The chemical problem at this site was to cover a largely nonpolar surface, spread across helix and strand, while accommodating the charged and polar side chains set among it. The target was a DUF4312 family protein from Clostridiaceae, possibly a single domain of it, and the binder was a 122-residue nanobody. All structures and binding outcomes described here were computed, and none was measured.

Target sequence: MNEELLKEKTLSLTISSEGKTMEELYNSILLKLRKEVYAKAGGYLIQMVPLSFVVKDYHTEEKIEKFLLLFLPKKRVKYFLTAEITVKVKILNSIR

Starting nanobody: QVQLAESGGGLVQAGGSLRLSCAASGRTSSIFLMGWFRQAPGKERDFVAGIFWSGSFTYYADSVKGRFTITRDNYKNTLYLQMDSLKPEDTAVYYCKGWDLGSLAPPFSSVWGQGTLVTVSS

A model of the two together, with the target as the first chain:
């Protein structure tokens, strides 16, 4: 197949993200990954397939909220993930 | 364009075990992450367990750690949740969720299954 305007690239990206829940963390990783790929693709992205996912760092932080009138213990957890993600992309180059 | 279908729910006594399945169909090659969530009556939907597609990284909610095991069979395109030492507080509708890198532009990058009910009696 001769597709002069269609390119395939393999990109490795380090993505760091956070969220108040694991769902938010996953959503944020996906959004950041897409944003980074668009920035580096140099064309119109038509396909993205994951090749690898390597965790570089994972941790949580806890926060204690203060209450002036009530003595209610309140624990908030925030999740952090840094991963090296490799994707294969198909890009259409003629779109400005 | 990816569909998820859960199965394996049912009624079980406390201390018992169940294995949930989530069959993925359609264009599954671009699925990035998969996970299990649950919603008890009158409660918010809670994360249970997650697995990244190509790594060995799994994560469990504290309430199920040591009792539940998430696995993925890439040959069958199926996600599993082995639930052991079940407690009445595990009673909920269990949902499978997938994040698909090849789907439509945000925010519709993920898909939910329809859910399977797990009831744990004392």
């Amino acid at each position: 197949m001769n597709e002069e305007l269609l390119k395939e690239k393999t990109l490795s990206l380090t993505i760091s993200s956070e969220g108040k829940t694991m769902e938010e963390l996953y959503n944020s990783i996906l959004l950041k990954l897409r944003k980074e790929v668009y920035a580096k693709a140099g064309g119109y992205l038509i396909q993205m397939v994951p090749l690898s996912f390597v965790v570089k760092d994972y941790h949580t932080e806890e926060k204690i909220e203060k209450f002036l009138l009530l003595f209610l213990p309140k624990k908030r957890v925030k999740y952090f993930l840094t991963a090296e993600i490799t994707v294969k992309v198909k890009i259409l180059n003629s779109i400005r | 364009q990816v569909q998820l279908a859960e199965s394996g729910g049912g009624l079980v006594q406390a201390g018992g075990s169940l294995r949930l399945s989530c069959a993925a169909s359609g264009r599954t090659s671009s699925i990035f992450l998969m996970g299990w969530f649950r919603q008890a009556p009158g409660k918010e939907r809670d994360f249970v367990a997650g697995i990244f597609w190509s790594g060995s990284f799994t994560y469990y909610a504290d309430s199920v750690k040591g009792r539940f095991t998430i696995t993925r069979d890439n040959y069958k395109n199926t996600l599993y949740l082995q639930m052991d030492s079940l407690k009445p507080e595990d009673t909920a509708v269990y949902y499978c969720k997938g994040w698909d890198l090849g789907s439509l532009a945000p925010p519709f990058s993920s898909v939910w299954g329809q859910g399977t009910l797990v009831t744990v009696s004392s």

Residues were numbered sequentially along each chain, without an antibody numbering scheme. Each round edited the best design so far, called the parent sequence, and was compared with it.

In round 1, F57L and L101I together appeared to leave predicted affinity where it was. In CDR2, F57 had packed on target V55 and Y58, whereas leucine reached only V55. In CDR3, isoleucine kept the contacts of L101 with target L30, M48 and P50 but lost target L33. Its backbone hydrogen-bonded to target R34, while that of binder L104 ceased to. The parent was retained.

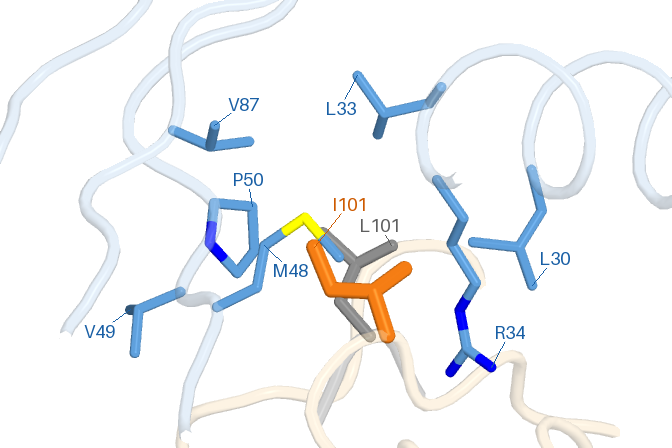
L101I beside target L30, L33, R34, M48 and P50, with the old side chain gray, the new one orange and target residues blue. The close-ups each come from a single predicted structure, whose polar contacts are dashed; only those that persist from model to model count as bonds in the text.

In round 2, predicted affinity following L101I alone was maintained. The contacts around position 101 shifted just as before, suggesting that this nonpolar patch accepted either isomer and that F57L had cost little. The edit was not kept.

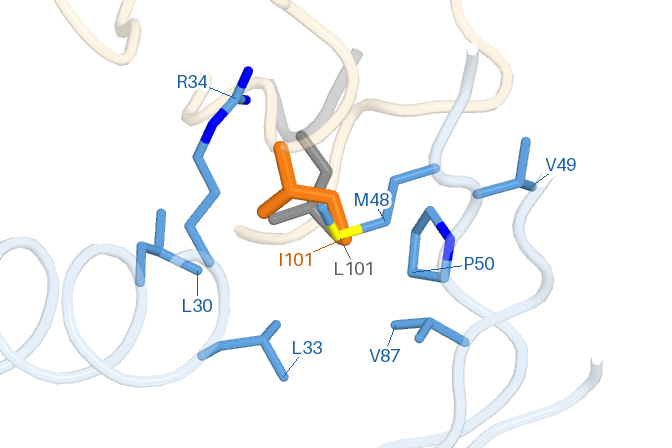
L101I with target L30, L33, R34, M48 and P50.

With F32L in round 3, predicted binding rose. This CDR1 phenylalanine had packed on target P50, F53 and I85. Leucine kept P50 and F53 but gave up I85, and the backbone hydrogen bond from binder L104 to target R34 disappeared. Lost contacts did not explain a gain, although a smaller, more flexible side chain may have settled more easily against the strand. F32L entered the parent sequence.

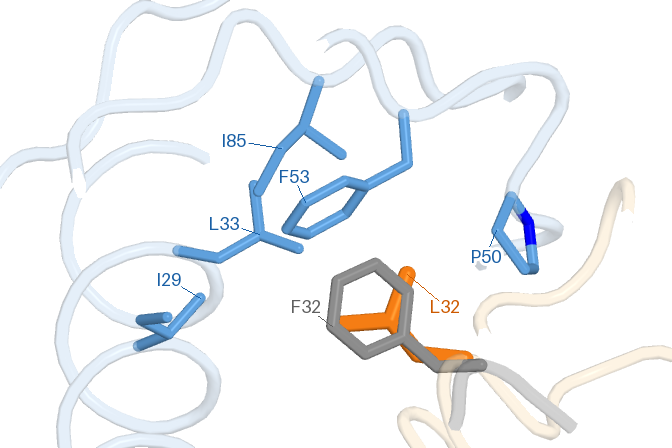
F32L with target P50, F53 and I85.

Round 4 combined L32F with Y59W, and the computed binding outlook was negative. Phenylalanine added target L30, L33 and I85 to the contacts of leucine. In CDR2, tryptophan kept target M22 and Y58 and exchanged Y79 for Y26 and L81. Binder L104 and F108 gained packing, but the L101 backbone lost its hydrogen bond to target R34. Because L32F undid the preceding gain, the decline could not be assigned to Y59W. Both were discarded.

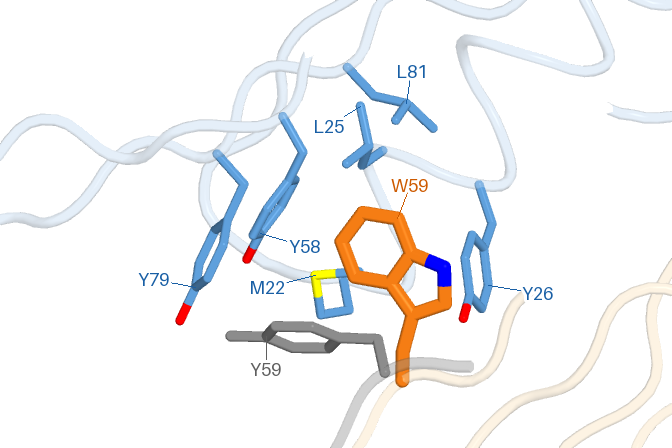
Y59W with target M22, Y26, Y58, Y79 and L81.

Round 5 introduced L32W, and the modelled grip on the target loosened. Leucine had rested on target P50 and F53, but with tryptophan the complex could not be placed reliably. Taken with the phenylalanine results, this suggested that aromatic bulk suited the position less well than leucine, which stayed.

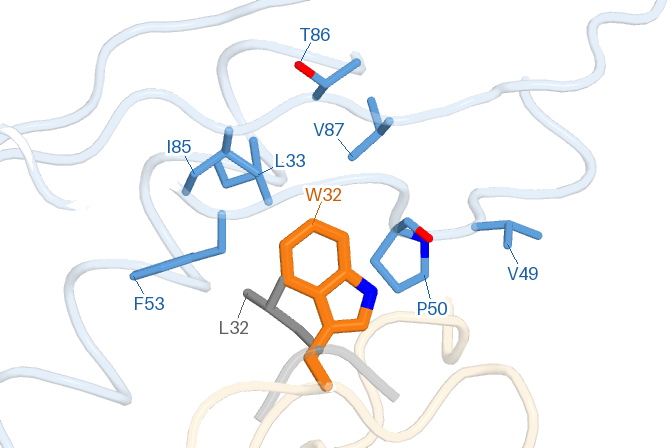
L32W with target P50, F53 and I85.

For L33P in round 6, the predicted change in binding was a decrease. Binder L33, in CDR1, had packed on target Y26, whereas proline made no lasting contact. Binder F57 gained target M22, but the hydrogen bonds from W99 to target N27 and from the L101 backbone to target R34 were lost. Proline, shorter and lacking a backbone NH, may have both uncovered the tyrosine and disturbed neighboring loops. It was rejected.

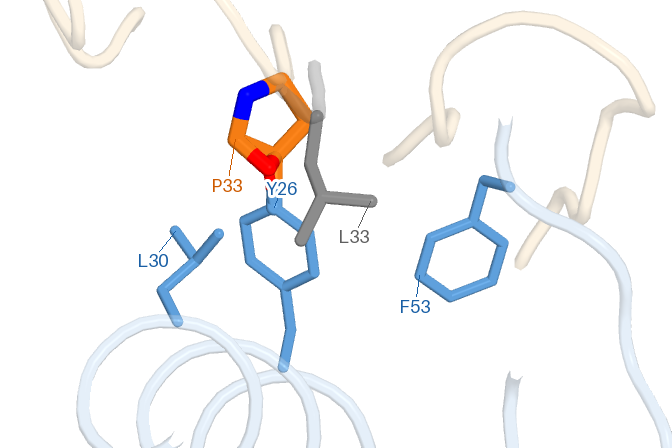
L33P with target Y26, L30 and F53.

In round 7, F108Y seemed to leave computed affinity unchanged. This CDR3 phenylalanine had no consistent target contact, and tyrosine only grazed target R34. The added hydroxyl apparently found little to do, and the parent stood.

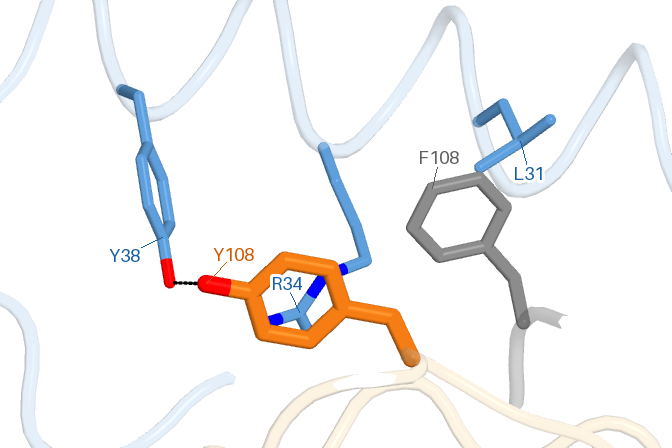
F108Y with target L31, R34 and Y38.

In round 8, predicted affinity decreased following K97H. The CDR3 lysine had formed a salt bridge with target E23, and the histidine variant yielded no dependable binding geometry. Histidine is shorter and mostly uncharged at neutral pH, so it probably could not sustain the ion pair. Lysine was retained.

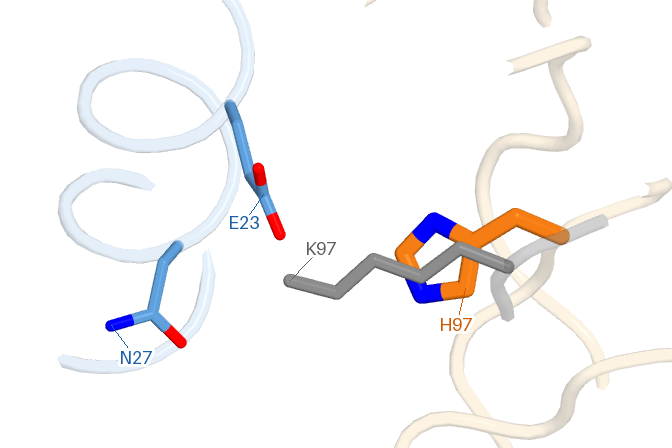
K97H with target E23 and N27.

Given F57M and Y59M in round 9, modelled binding stayed level. M57 preserved the packing on target V55 and Y58, while M59 kept target M22 and Y58 and traded Y79 for Y26. The L104 backbone regained its hydrogen bond to target R34. Flexible nonpolar chains thus seemed able to stand in for both rings, but the pair was not adopted.

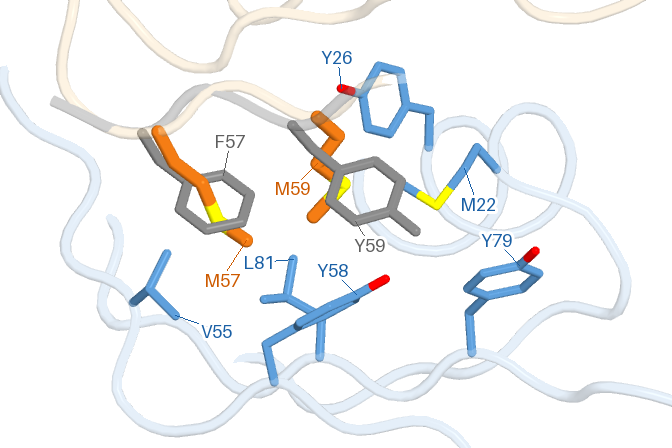
F57M and Y59M with target M22, Y26, V55, Y58 and Y79.

For G50K in round 10, the predicted outlook was strongly negative. This CDR2 glycine had lain in slight contact with target Y26, and lysine left the binding arrangement uncertain. A long, charged side chain plausibly had no room where binder F47 and F52 closed around that tyrosine. The edit was dropped.

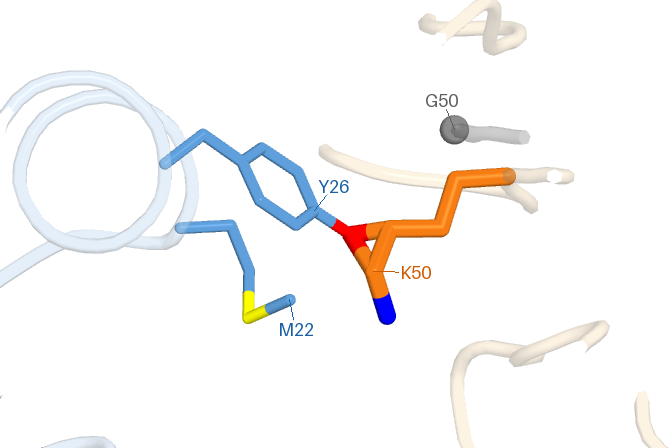
G50K with target M22 and Y26.

Round 11 altered CDR3 by G102S and S109V, and the predicted hold on the target weakened. G102 had brushed target R34 and S109 had packed on target L30, but the variant could not be positioned with confidence. Loss of glycine flexibility or crowding by the branched valine might have been responsible. The edits were not separated, and neither was kept.

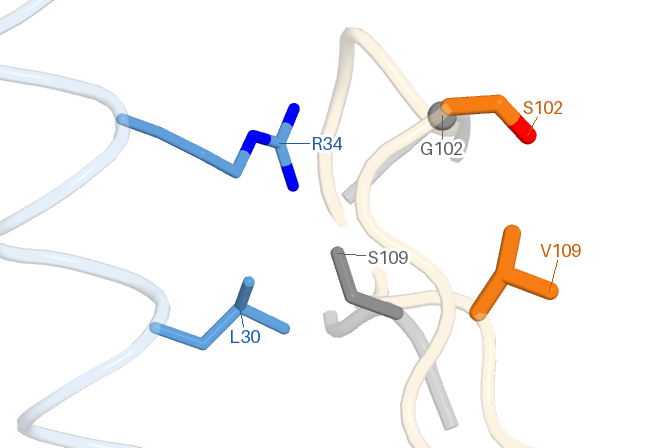
G102S and S109V with target L30 and R34.

With G50W in round 12, the computed change in binding was a large decrease. The light contact of glycine with target Y26 again gave way to an unresolved complex. That charged and aromatic replacements fared alike pointed to lack of space as the likely cause, and glycine remained.

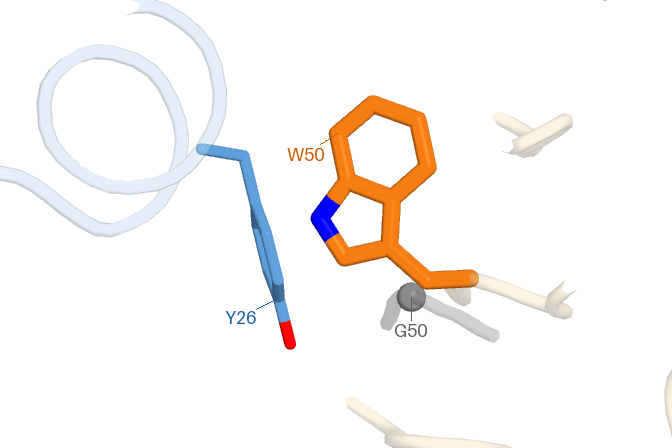
G50W with target Y26.

In round 13, K97R and S103G together appeared to raise predicted affinity. Arginine preserved the salt bridge with target E23, packed against that residue and hydrogen-bonded to target N27, as its long reach and broad guanidinium group would allow. The backbone of S103 had hydrogen-bonded to target R34, which glycine only skimmed. Binder L32 gained target L30 and L33, while Y59 lost its packing on target Y58. Arginine offered the readier explanation, but neither edit was tested alone. Both joined the parent sequence.

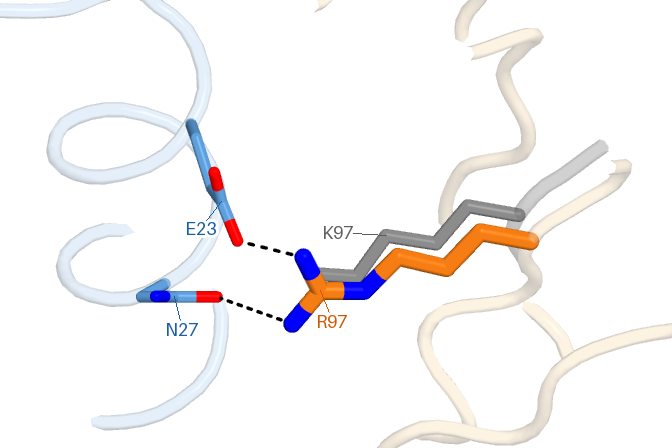
K97R with target E23 and N27.

In round 14, predicted affinity increased greatly following T58P. Neither threonine nor proline at this CDR2 position made steady contact with the target. Its neighbors changed, however: binder F57 gained target L81, and Y59 both packed on and hydrogen-bonded to target Y58. Proline restricts backbone rotation and may have held the flanking rings in a favorable orientation. T58P was carried forward.

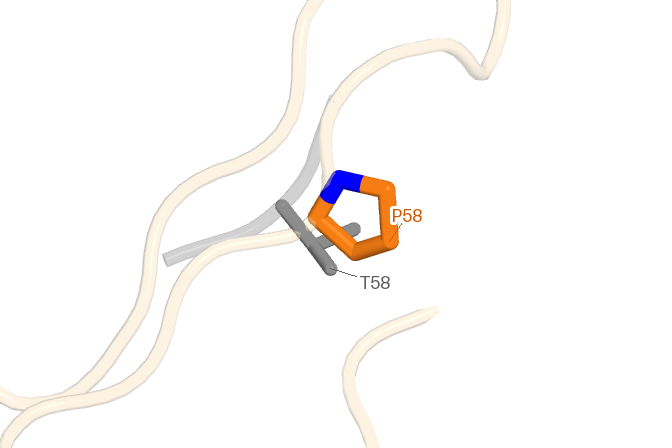
T58P, with no target residue close enough to be drawn.

With I31M in round 15, modelled binding dropped. Isoleucine and methionine at this CDR1 position each made only marginal contact with target P50, so the contacts did not explain the result. Isoleucine was retained.

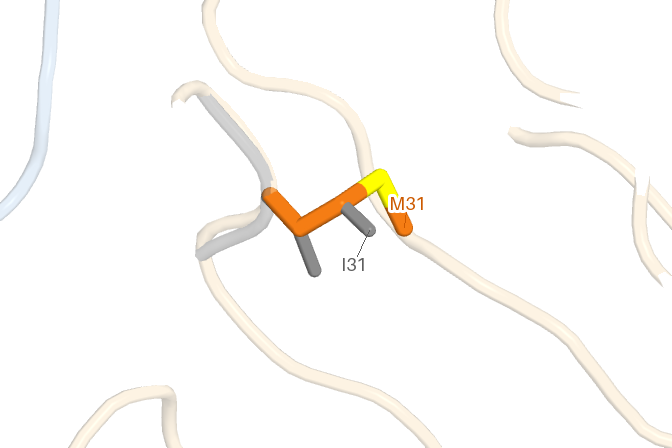
I31M, with no target residue near enough to be shown.

For L104Q in round 16, the computed outlook was neutral. Leucine and glutamine both lay at the fringe of target R34, where polarity seemed to matter little. The parent was unchanged.

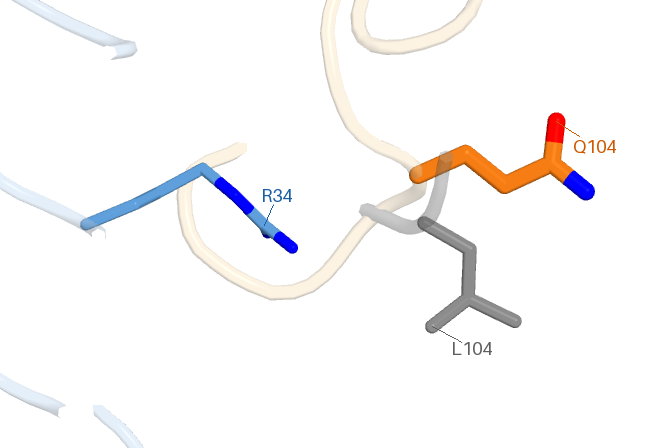
L104Q with target R34.

The best design was that of round 14, carrying F32L, T58P, K97R and S103G. Its interface was modelled with confidence, and its predicted binding was far better than that of the starting nanobody.

Final sequence: QVQLAESGGGLVQAGGSLRLSCAASGRTSSILLMGWFRQAPGKERDFVAGIFWSGSFPYYADSVKGRFTITRDNYKNTLYLQMDSLKPEDTAVYYCRGWDLGGLAPPFSSVWGQGTLVTVSS

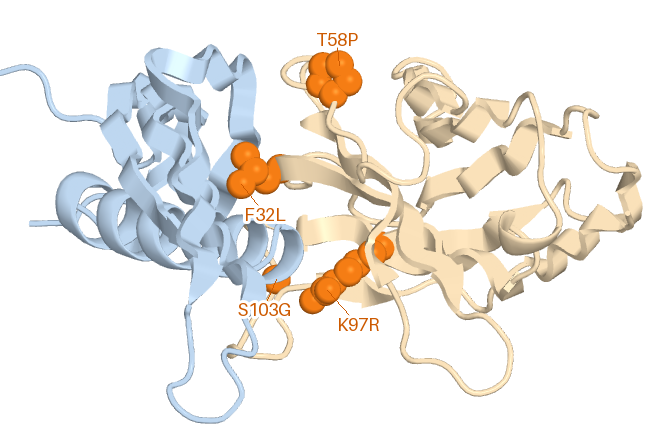
The final complex, with the target pale blue, the binder pale orange and side chains that differ from the start as orange spheres.

Overall, the predictions favored close nonpolar coverage with a charged anchor. Target Y26 was enclosed by binder L33, F47, F52 and W99, with glycine favored nearby at binder position 50. The patch around target L30, L33 and P50 suited aliphatic side chains: leucine at binder position 32, and leucine or isoleucine at 101. Target E23 called for a long cation at binder position 97, arginine in the best design, while W99 hydrogen-bonded to target N27 and the CDR3 backbone to target R34. Target M22, V55 and Y58 accepted aromatic or flexible nonpolar residues at binder positions 57 and 59, and the best design placed proline between the two rings. The predictions argued against large side chains at binder position 50, aromatics at 32, proline at 33, histidine at 97, methionine at 31 and the pairing of G102S with S109V.